The target is a type II toxin-antitoxin system HicB family antitoxin from Cyanophyceae.

Target sequence: MLNYKGYTGQLNIDIEAGLIFGRVLGIRDVVTFKGDTVVEAKQAFQDSVDDYLEFCQELGQEPD

Starting antibody Fv, with its heavy and light chains each numbered sequentially: VH: QVQLQQSGAEVKKPGESLKISCKGSGYSFADSIIGWVRQMPGKGLEWMGIINASNSFTRYSPSFQGQVTISADKSISTAYMQWSSLKASDTAMYYCARLNQLEVSEYYYARGYAFDIWGQGTMVTVSS VL: DIQMTQSPSTLSASVGDRVTITCRASQSIYLALAWYQQKPGKAPKLLIYQASTLYSGVPSRFSGSESGTEFTLTISSLQPDDFATYYCQQLYRSPFTFGQGTKLEIK

This is the structural model for those sequences.
Amino acid sequence: MLNYKGYTGQLNIDIEAGLIFGRVLGIRDVVTFKGDTVVEAKQAFQDSVDDYLEFCQELGQEPD
Amino acid sequence: QVQLQQSGAEVKKPGESLKISCKGSGYSFADSIIGWVRQMPGKGLEWMGIINASNSFTRYSPSFQGQVTISADKSISTAYMQWSSLKASDTAMYYCARLNQLEVSEYYYARGYAFDIWGQGTMVTVSS
Amino acid sequence: DIQMTQSPSTLSASVGDRVTITCRASQSIYLALAWYQQKPGKAPKLLIYQASTLYSGVPSRFSGSESGTEFTLTISSLQPDDFATYYCQQLYRSPFTFGQGTKLEIK
């Protein structure tokens, strides 16, 4: 489980694809991320949260 | 079934006001975002702006800021576009469309937003 | 503003042809791109979103791909119903700009 700006990211491993992927929990919208390493997946999680928050501002939506 | 039904065609003179409508049905309009798109005769699509029906938040394309007013009345599931003083250059087809977050792959960093449901269009003709 | 440059403006093709339409974004939009089909006198219809995901009910002969800021719509075997105008649209940052369109005509 990853944490960033009050959001939690659930990680999953696809061993056959060699990928780490996941989604941000507790958000009504679908926010996902992936990476080839744990470091990349963590950065992608943070980038996804930041993009979600910015786009909420674009649309006048209150973040979950 | 999800639908956006627009008001009928309008024939107007320069300087007249106009308000056209876009009524949603078959889904929760009050929780949705409606966009407006202009298509001048023989031309492409132009994004004009959006309204968040839940709170009346609007965002306009810079090209249309100050030219039109976008509004909504969520109690009757209707979005509006209005002009205070029409010009001949406002002659165009006007579409409303629902901006929706569609299903995305769990493996990708991306947003699944698109205009998935479109109204049939309102033709506005402005001529002397 | 993010500009979407669509090419070609007009494309002539025959039934059964493989056709390719391209959009280039003036900056990174990640995968925030949709493709629409519009027939004369009709509203646009969504074909593809998130650059490559087929919208429900769209025939599998349609596909989308992405490389950097270049996005491609491909029709693998053109059918009579596919003669229309196609538009890309970026949904990364407002204004949510469209490409200028590609008219696909019968050769």

All structures and effects on binding described here come from computational prediction, not from measurement.

## Round 1: heavy Y109S

Heavy Tyr109, in CDR-H3, rests against Asp47, Ser48 and Asp51 of the target helix and hydrogen-bonds to the Asp47 backbone. The Y109S variant is predicted to bind about as strongly as the starting design, which remains the working design. Serine instead bonds to the backbone of target Lys34, which may offset the lost helix contacts.

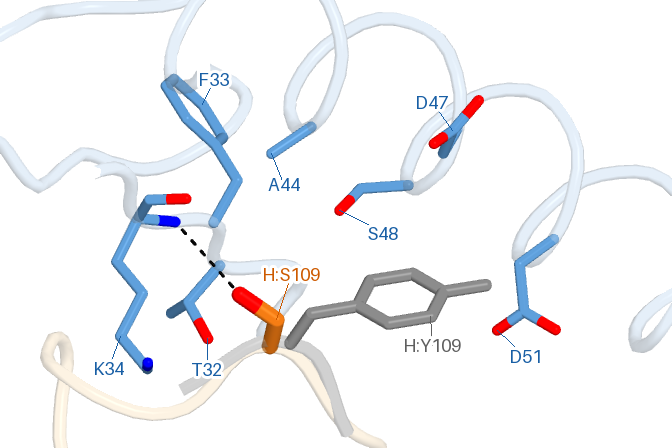
Heavy Y109S near target Lys34, Asp47, Ser48 and Asp51, with the old side chain gray, the new one orange and target residues blue. Here and below, any dashes link polar atoms that lie close in one sampled model; the text counts only contacts that most of the models share.

## Round 2: heavy V104T+Y109N

Heavy Val104, in CDR-H3, contacts target Val30, while heavy Tyr109 lies on the helix. With V104T+Y109N in place, the binder is expected to match the working design, which stands. Threonine finds no stable contact, and asparagine only grazes target Thr32 and Ser48. Neither original side chain appears essential.

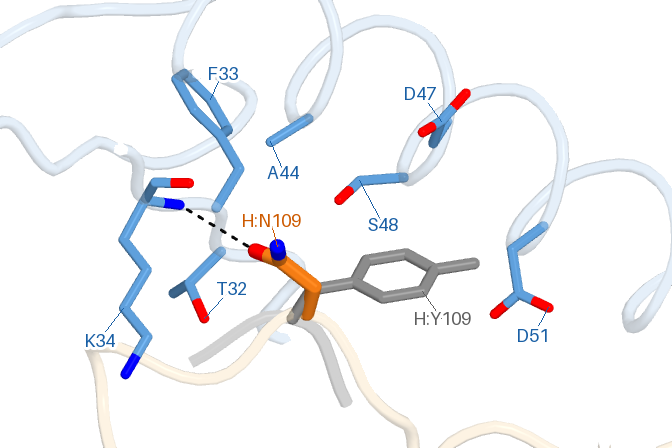
Heavy Y109N with target Thr32, Ser48 and neighboring residues.

## Round 3: heavy Q101L+R111I

In CDR-H3, heavy Gln101 brushes target Val30, and heavy Arg111 forms a salt bridge with target Asp51 while leaning on Phe55. The Q101L+R111I variant's affinity is estimated to be lower than the working design's, and it is dropped. Leucine hardly reaches target Asp29. Isoleucine contacts target Tyr52 and Phe55 but cannot pair with Asp51, and the loop also loses contacts with target Val30 and Asp14. The missing salt bridge is a plausible cause, although neither substitution is tested alone.

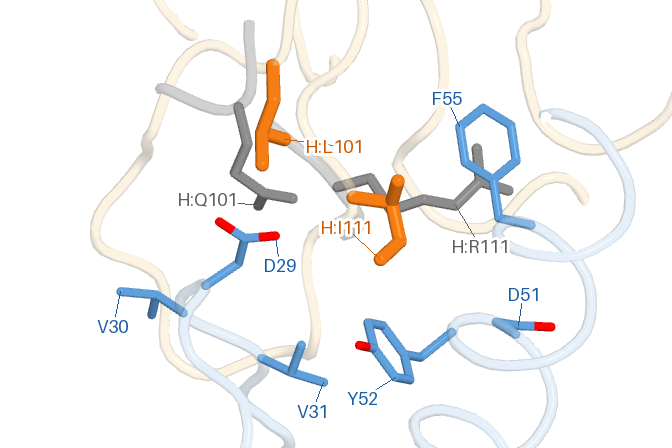
Heavy Q101L+R111I with target Asp29, Val30, Asp51, Tyr52 and Phe55.

## Round 4: heavy Y109S+A110G

The helix-facing heavy Tyr109 is replaced together with heavy Ala110, which has no stable target contact. In the prediction, the Y109S+A110G variant seems to bind more strongly, and it becomes the working design. Serine contacts target Phe33 and bonds to the Lys34 backbone, while glycine makes backbone hydrogen bonds with target Thr32. Because Y109S alone is neutral, the gain points to A110G, at least alongside serine. Lacking a side chain, glycine probably lets the loop approach the target strand closely enough to pair with it.

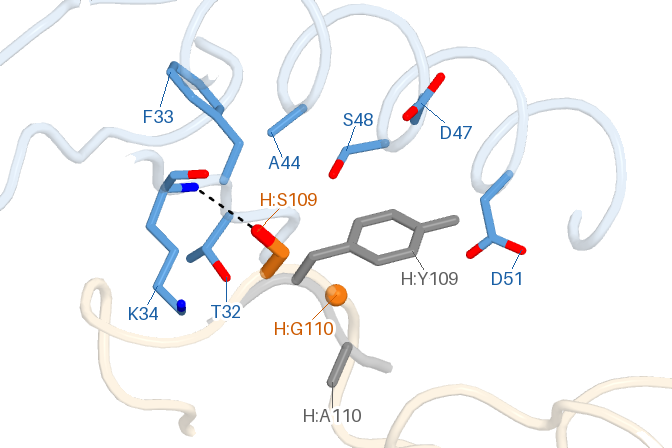
Heavy Y109S+A110G with target Thr32, Phe33, Lys34 and nearby helix residues.

## Round 5: heavy Y107R+Y108H

In CDR-H3, heavy Tyr107 hydrogen-bonds to target Asp14 and covers Leu19 and Phe21, while heavy Tyr108 bonds to target Thr32 through its backbone. With Y107R+Y108H, the modelled binder equals the working design, which is retained. Arginine forms a salt bridge with target Asp14 and still lies on Leu19 and Phe21, apparently filling both roles of the tyrosine. Histidine preserves the backbone bond.

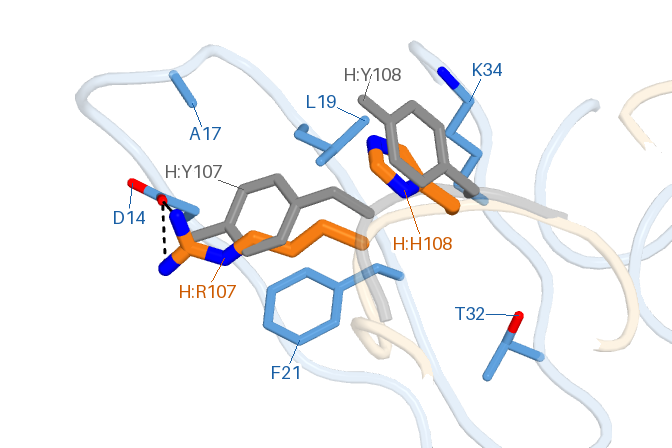
Heavy Y107R+Y108H with target Asp14, Leu19, Phe21 and Thr32.

## Round 6: heavy R59A+Y113N

Heavy Arg59, in CDR-H2, pairs with target Glu58 and bonds to the Gln57 and Glu58 backbone. Heavy Tyr113, in CDR-H3, bonds to target Asp29 and contacts Phe55 and Leu59. The estimated affinity of R59A+Y113N is close to the working design's, and it is not adopted. Alanine only skims target Glu58, asparagine keeps the Phe55 contact, and heavy Gln101 shifts from target Val30 to Asp29. The lost polar bonds may be worth little because water can replace them.

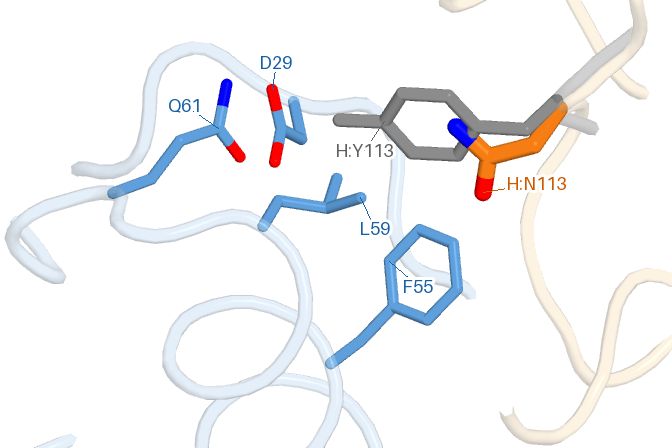
Heavy Y113N with target Asp29, Phe55, Leu59 and Gln61.

## Round 7: heavy Y107F

Y107F removes only the hydroxyl of heavy Tyr107, the group that bonds to target Asp14. The variant is predicted to bind less strongly than the working design and is discarded. The ring stays on target Leu19 but leaves Asp14 and Phe21, and heavy Gly110 loses a bond to target Thr32. Given that arginine is tolerated here, a polar link to Asp14 probably helps seat the loop.

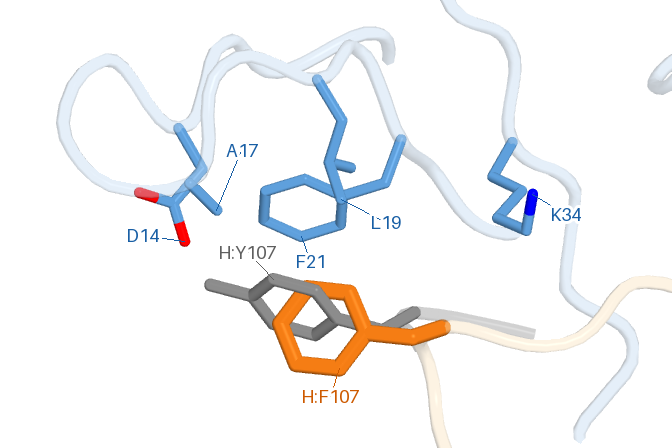
Heavy Y107F with target Asp14, Leu19 and Phe21.

## Round 8: heavy N55K+Y108S

Heavy Asn55, in CDR-H2, bonds to the backbone of target Gly60, and the heavy Tyr108 backbone bonds to target Thr32. With N55K+Y108S in place, the binder is computed to match the working design, which carries on unchanged. Lysine forms a salt bridge with target Glu62. Serine adds a side-chain bond to target Thr32 as heavy Gly110 gives one up, so the exchanges may cancel.

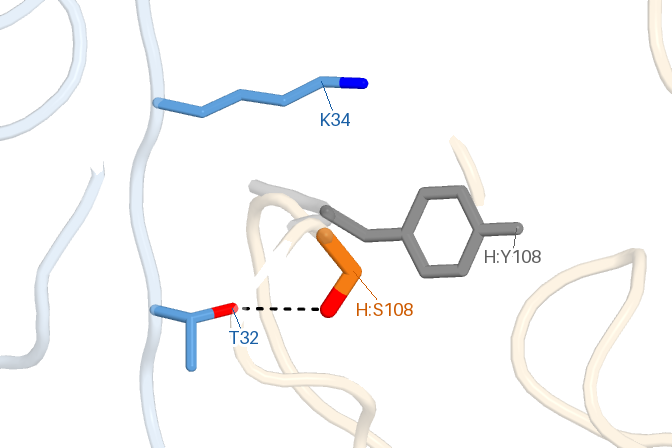
Heavy Y108S with target Thr32 and Lys34.

## Round 9: heavy Y107V+G110R

Heavy Tyr107 spans target Asp14, Leu19 and Phe21, and heavy Gly110 pairs with target Thr32. The Y107V+G110R variant's affinity is estimated to be far below the working design's, and it is rejected. Valine contacts target Phe21 and Thr32 but not Asp14, while arginine only brushes Val30 and Thr32. Neighboring loop residues change partners, suggesting that the loop slips out of register. Either substitution could be responsible.

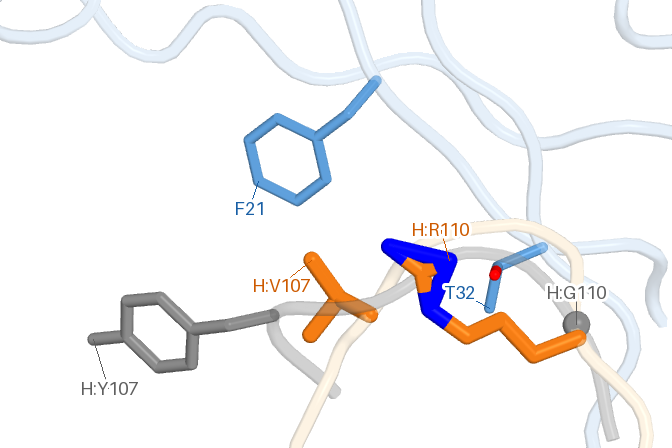
Heavy Y107V+G110R near target Phe21 and Thr32, with the previous binder superposed on the new pose.

## Round 10: light S94R

Light Ser94, in CDR-L3, bonds to target Glu58 through both backbone and side chain. The S94R variant seems, by prediction, to bind less strongly, so the working design stays. Arginine gains a salt bridge with target Glu58, but heavy Arg59 loses its packing there and its bonds to the target backbone. Since round 6 tolerates removal of Arg59, crowding or repulsion between the arginines is a likelier cause than those lost contacts alone.

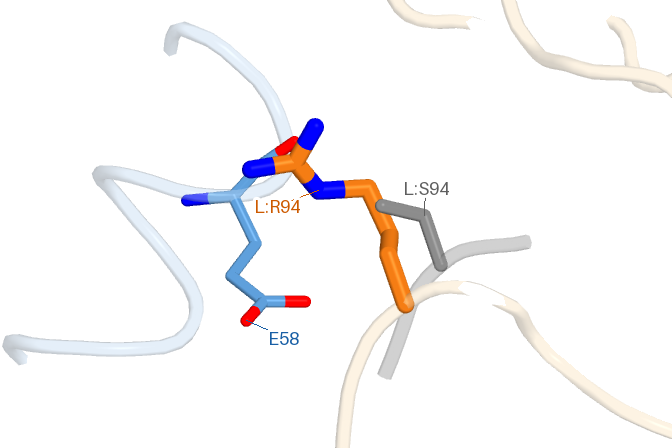
Light S94R with target Glu58.

## Round 11: light Y92R

Light Tyr92, in CDR-L3, makes only glancing contact with target Asp51 and Phe55. With Y92R in place, the binder is predicted to outperform the working design and replaces it. Arginine bridges to target Asp51 and Glu54, while light Arg93 releases Asp51. Light Tyr30 also gains contacts with target Ala44 and Asp47. A positive charge likely suits this acidic helix face better than a loosely placed ring.

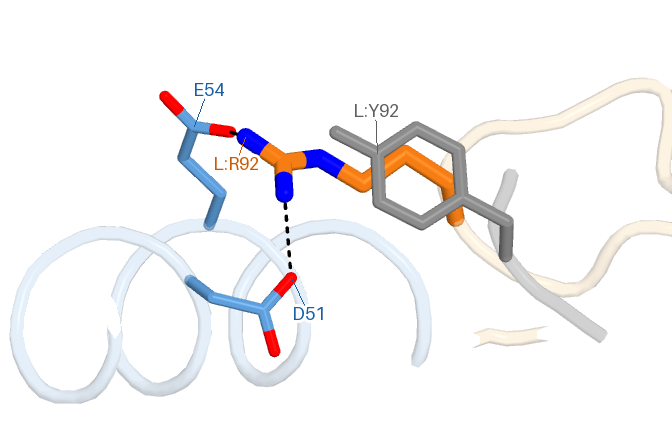
Light Y92R with target Asp51 and Glu54.

## Round 12: heavy S54R+Y108I

Heavy Ser54, in CDR-H2, has no lasting target contact, and heavy Tyr108 holds target Thr32 through its backbone. The S54R+Y108I variant's affinity is estimated to be higher than the working design's, and both substitutions are carried forward. Arginine likewise finds no stable partner, and isoleucine keeps the same backbone bond. The contacts do not explain the gain or show which substitution provides it.

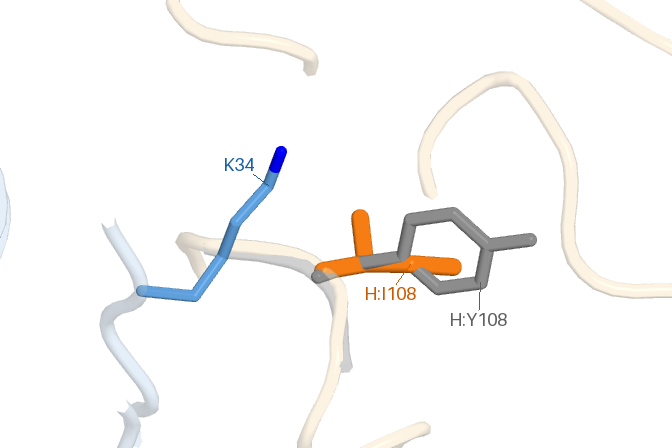
Heavy Y108I with target Lys34.

## Round 13: heavy Y107Q+G110P

Heavy Tyr107 links CDR-H3 to target Asp14, Leu19 and Phe21, and heavy Gly110 links it to target Thr32. The Y107Q+G110P variant is predicted to bind much less strongly than the working design and is set aside. Glutamine makes only faint contacts, and proline touches target Val31 without bonding to Thr32. Proline's rigid backbone and missing amide hydrogen probably hinder strand pairing, though loss of the tyrosine may matter too.

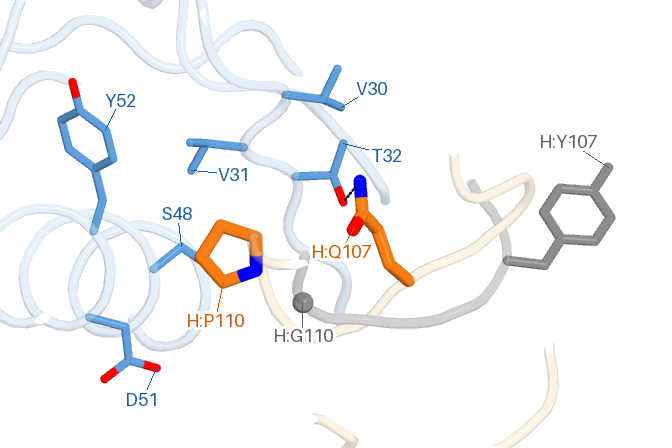
Heavy Y107Q+G110P near target Val30, Val31 and Thr32, with the previous binder superposed on the new pose.

## Round 14: heavy S109G+G110L

Heavy Ser109 bonds to the backbone of target Lys34, beside the pairing of heavy Gly110 with target Thr32. With S109G+G110L, the binder is expected to fall far short of the working design, which is kept. The new glycine takes over the Thr32 pairing and bonds to target Ser48, leucine meets the charged target Asp51, and heavy Tyr107 loses its bond to target Asp14. Bulk at heavy position 110 may displace the loop even when the tyrosine is present.

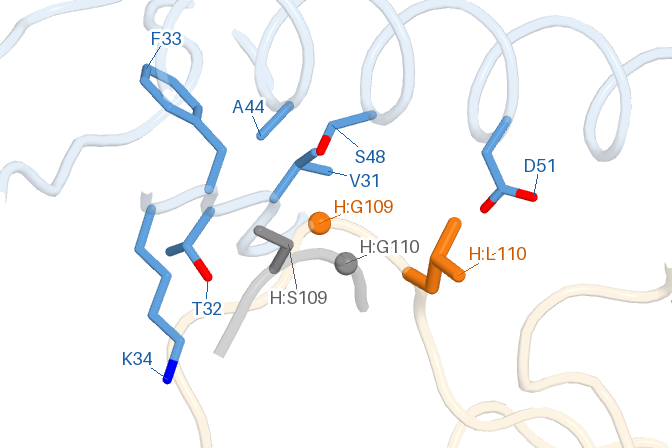
Heavy S109G+G110L with target Thr32, Lys34, Ser48 and Asp51.

## Round 15: heavy N52R + light R92N

Heavy Asn52, in CDR-H2, bonds to the backbone of target Leu59, and light Arg92 pairs with target Asp51 and Glu54. Estimated affinity with heavy N52R + light R92N is far lower than the working design's, and neither is kept. The variant cannot be placed reliably on the target, so its contacts are unknown. Lost charge pairing and added bulk in CDR-H2 are both possible causes.

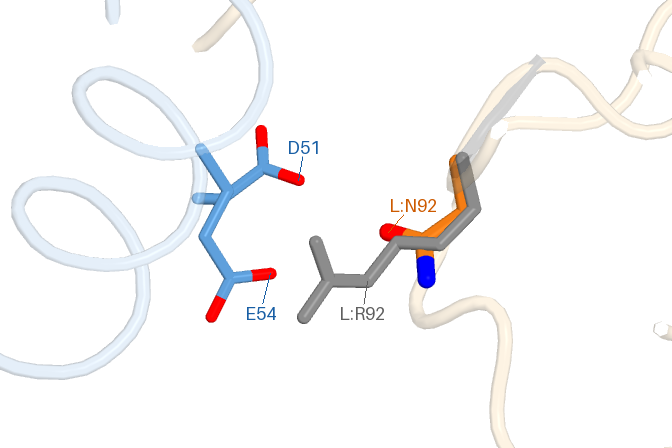
Light R92N near target Asp51 and Glu54, with the variant superposed on the earlier design's pose.

## Round 16: heavy R111K + light Y30F

Heavy Arg111 engages target Asp51 and Phe55. Light Tyr30, in CDR-L1, bonds to target Ala44 and Ser48 and lies against Asp47, Ser48 and Asp51. The heavy R111K + light Y30F variant is predicted to bind much more weakly than the working design and is dropped. Lysine keeps the arginine's contacts, whereas phenylalanine loses the hydrogen bonds and the Asp47 contact. This suggests that the hydroxyl matters, but lysine's different geometry may contribute, as may heavy Arg54 approaching the like-charged target Arg28.

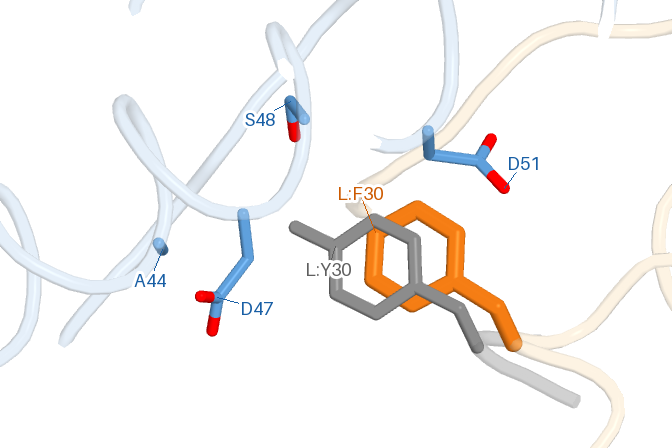
Light Y30F with target Ala44, Asp47, Ser48 and Asp51.

## Round 17: heavy Y107V + light R92Y

Heavy Tyr107 contacts target Asp14, Leu19 and Phe21, while light Arg92 bridges target Asp51 and Glu54. With heavy Y107V + light R92Y in place, the modelled binder greatly underperforms the working design, which stands. Valine reaches only target Phe21, and the restored tyrosine merely grazes target Asp51 and Phe55. Rounds 7 and 11 suggest that losing the acidic partners is costly at both sites.

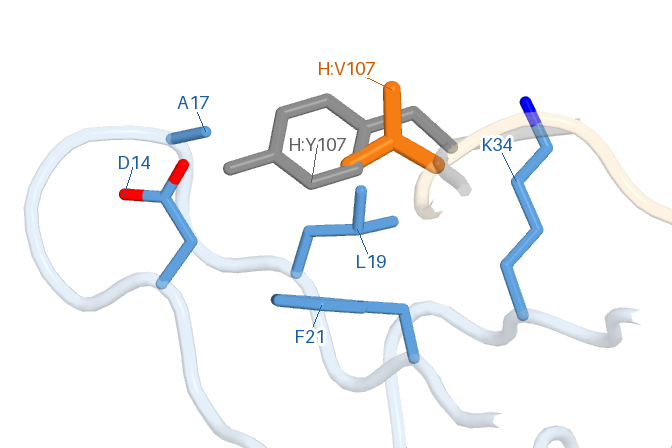
Heavy Y107V with target Asp14, Leu19 and Phe21.

## Round 18: light F96G

Light Phe96, in CDR-L3, sits against target Phe55. The F96G variant's affinity is estimated to be far lower than the working design's, and it is rejected. Glycine makes no stable target contact. Removing the ring probably leaves a hydrophobic cavity and may also loosen the loop.

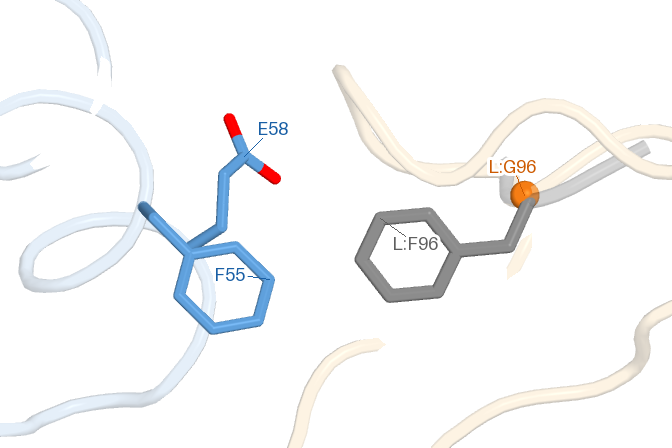
Light F96G with target Phe55 and Glu58.

## Final design

The best design is the one from round 12, carrying heavy S54R+Y108I+Y109S+A110G and light Y92R. It is predicted to bind far better than the starting design, with a confidently modelled interface.

Final sequence: VH: QVQLQQSGAEVKKPGESLKISCKGSGYSFADSIIGWVRQMPGKGLEWMGIINARNSFTRYSPSFQGQVTISADKSISTAYMQWSSLKASDTAMYYCARLNQLEVSEYISGRGYAFDIWGQGTMVTVSS VL: DIQMTQSPSTLSASVGDRVTITCRASQSIYLALAWYQQKPGKAPKLLIYQASTLYSGVPSRFSGSESGTEFTLTISSLQPDDFATYYCQQLRRSPFTFGQGTKLEIK

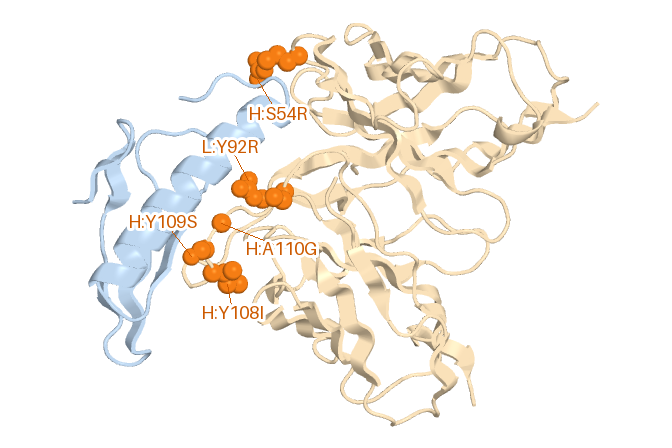
The final complex, with the target pale blue, the binder pale orange and side chains that differ from the start shown as orange spheres.

## What the predictions favor

Along the target's strands, the predictions favor a close backbone fit of CDR-H3 to Thr32 and Lys34, with glycine at heavy 110 beside serine at heavy 109. Heavy 107 needs a side chain that both reaches target Asp14 and covers Leu19 and Phe21, as tyrosine and arginine do. Heavy 108 interacts mainly through its backbone and accepts varied side chains.

On the target helix, they favor arginines at light 92 and heavy 111 facing the acidic patch of Asp51 and Glu54, an aromatic ring at light 96 against target Phe55, and probably a hydrogen-bonding tyrosine at light 30. Heavy Ile33, Ile50, Phe57 and Leu99 surround target Leu59 with hydrophobic side chains, although none is tested by substitution.

The predictions argue against bulky residues or proline at heavy 110, side chains at heavy 107 that abandon target Asp14, and removal of the light 96 ring. They also disfavor arginine at light 94 while heavy Arg59 already pairs with target Glu58: an added salt bridge does not by itself improve predicted binding.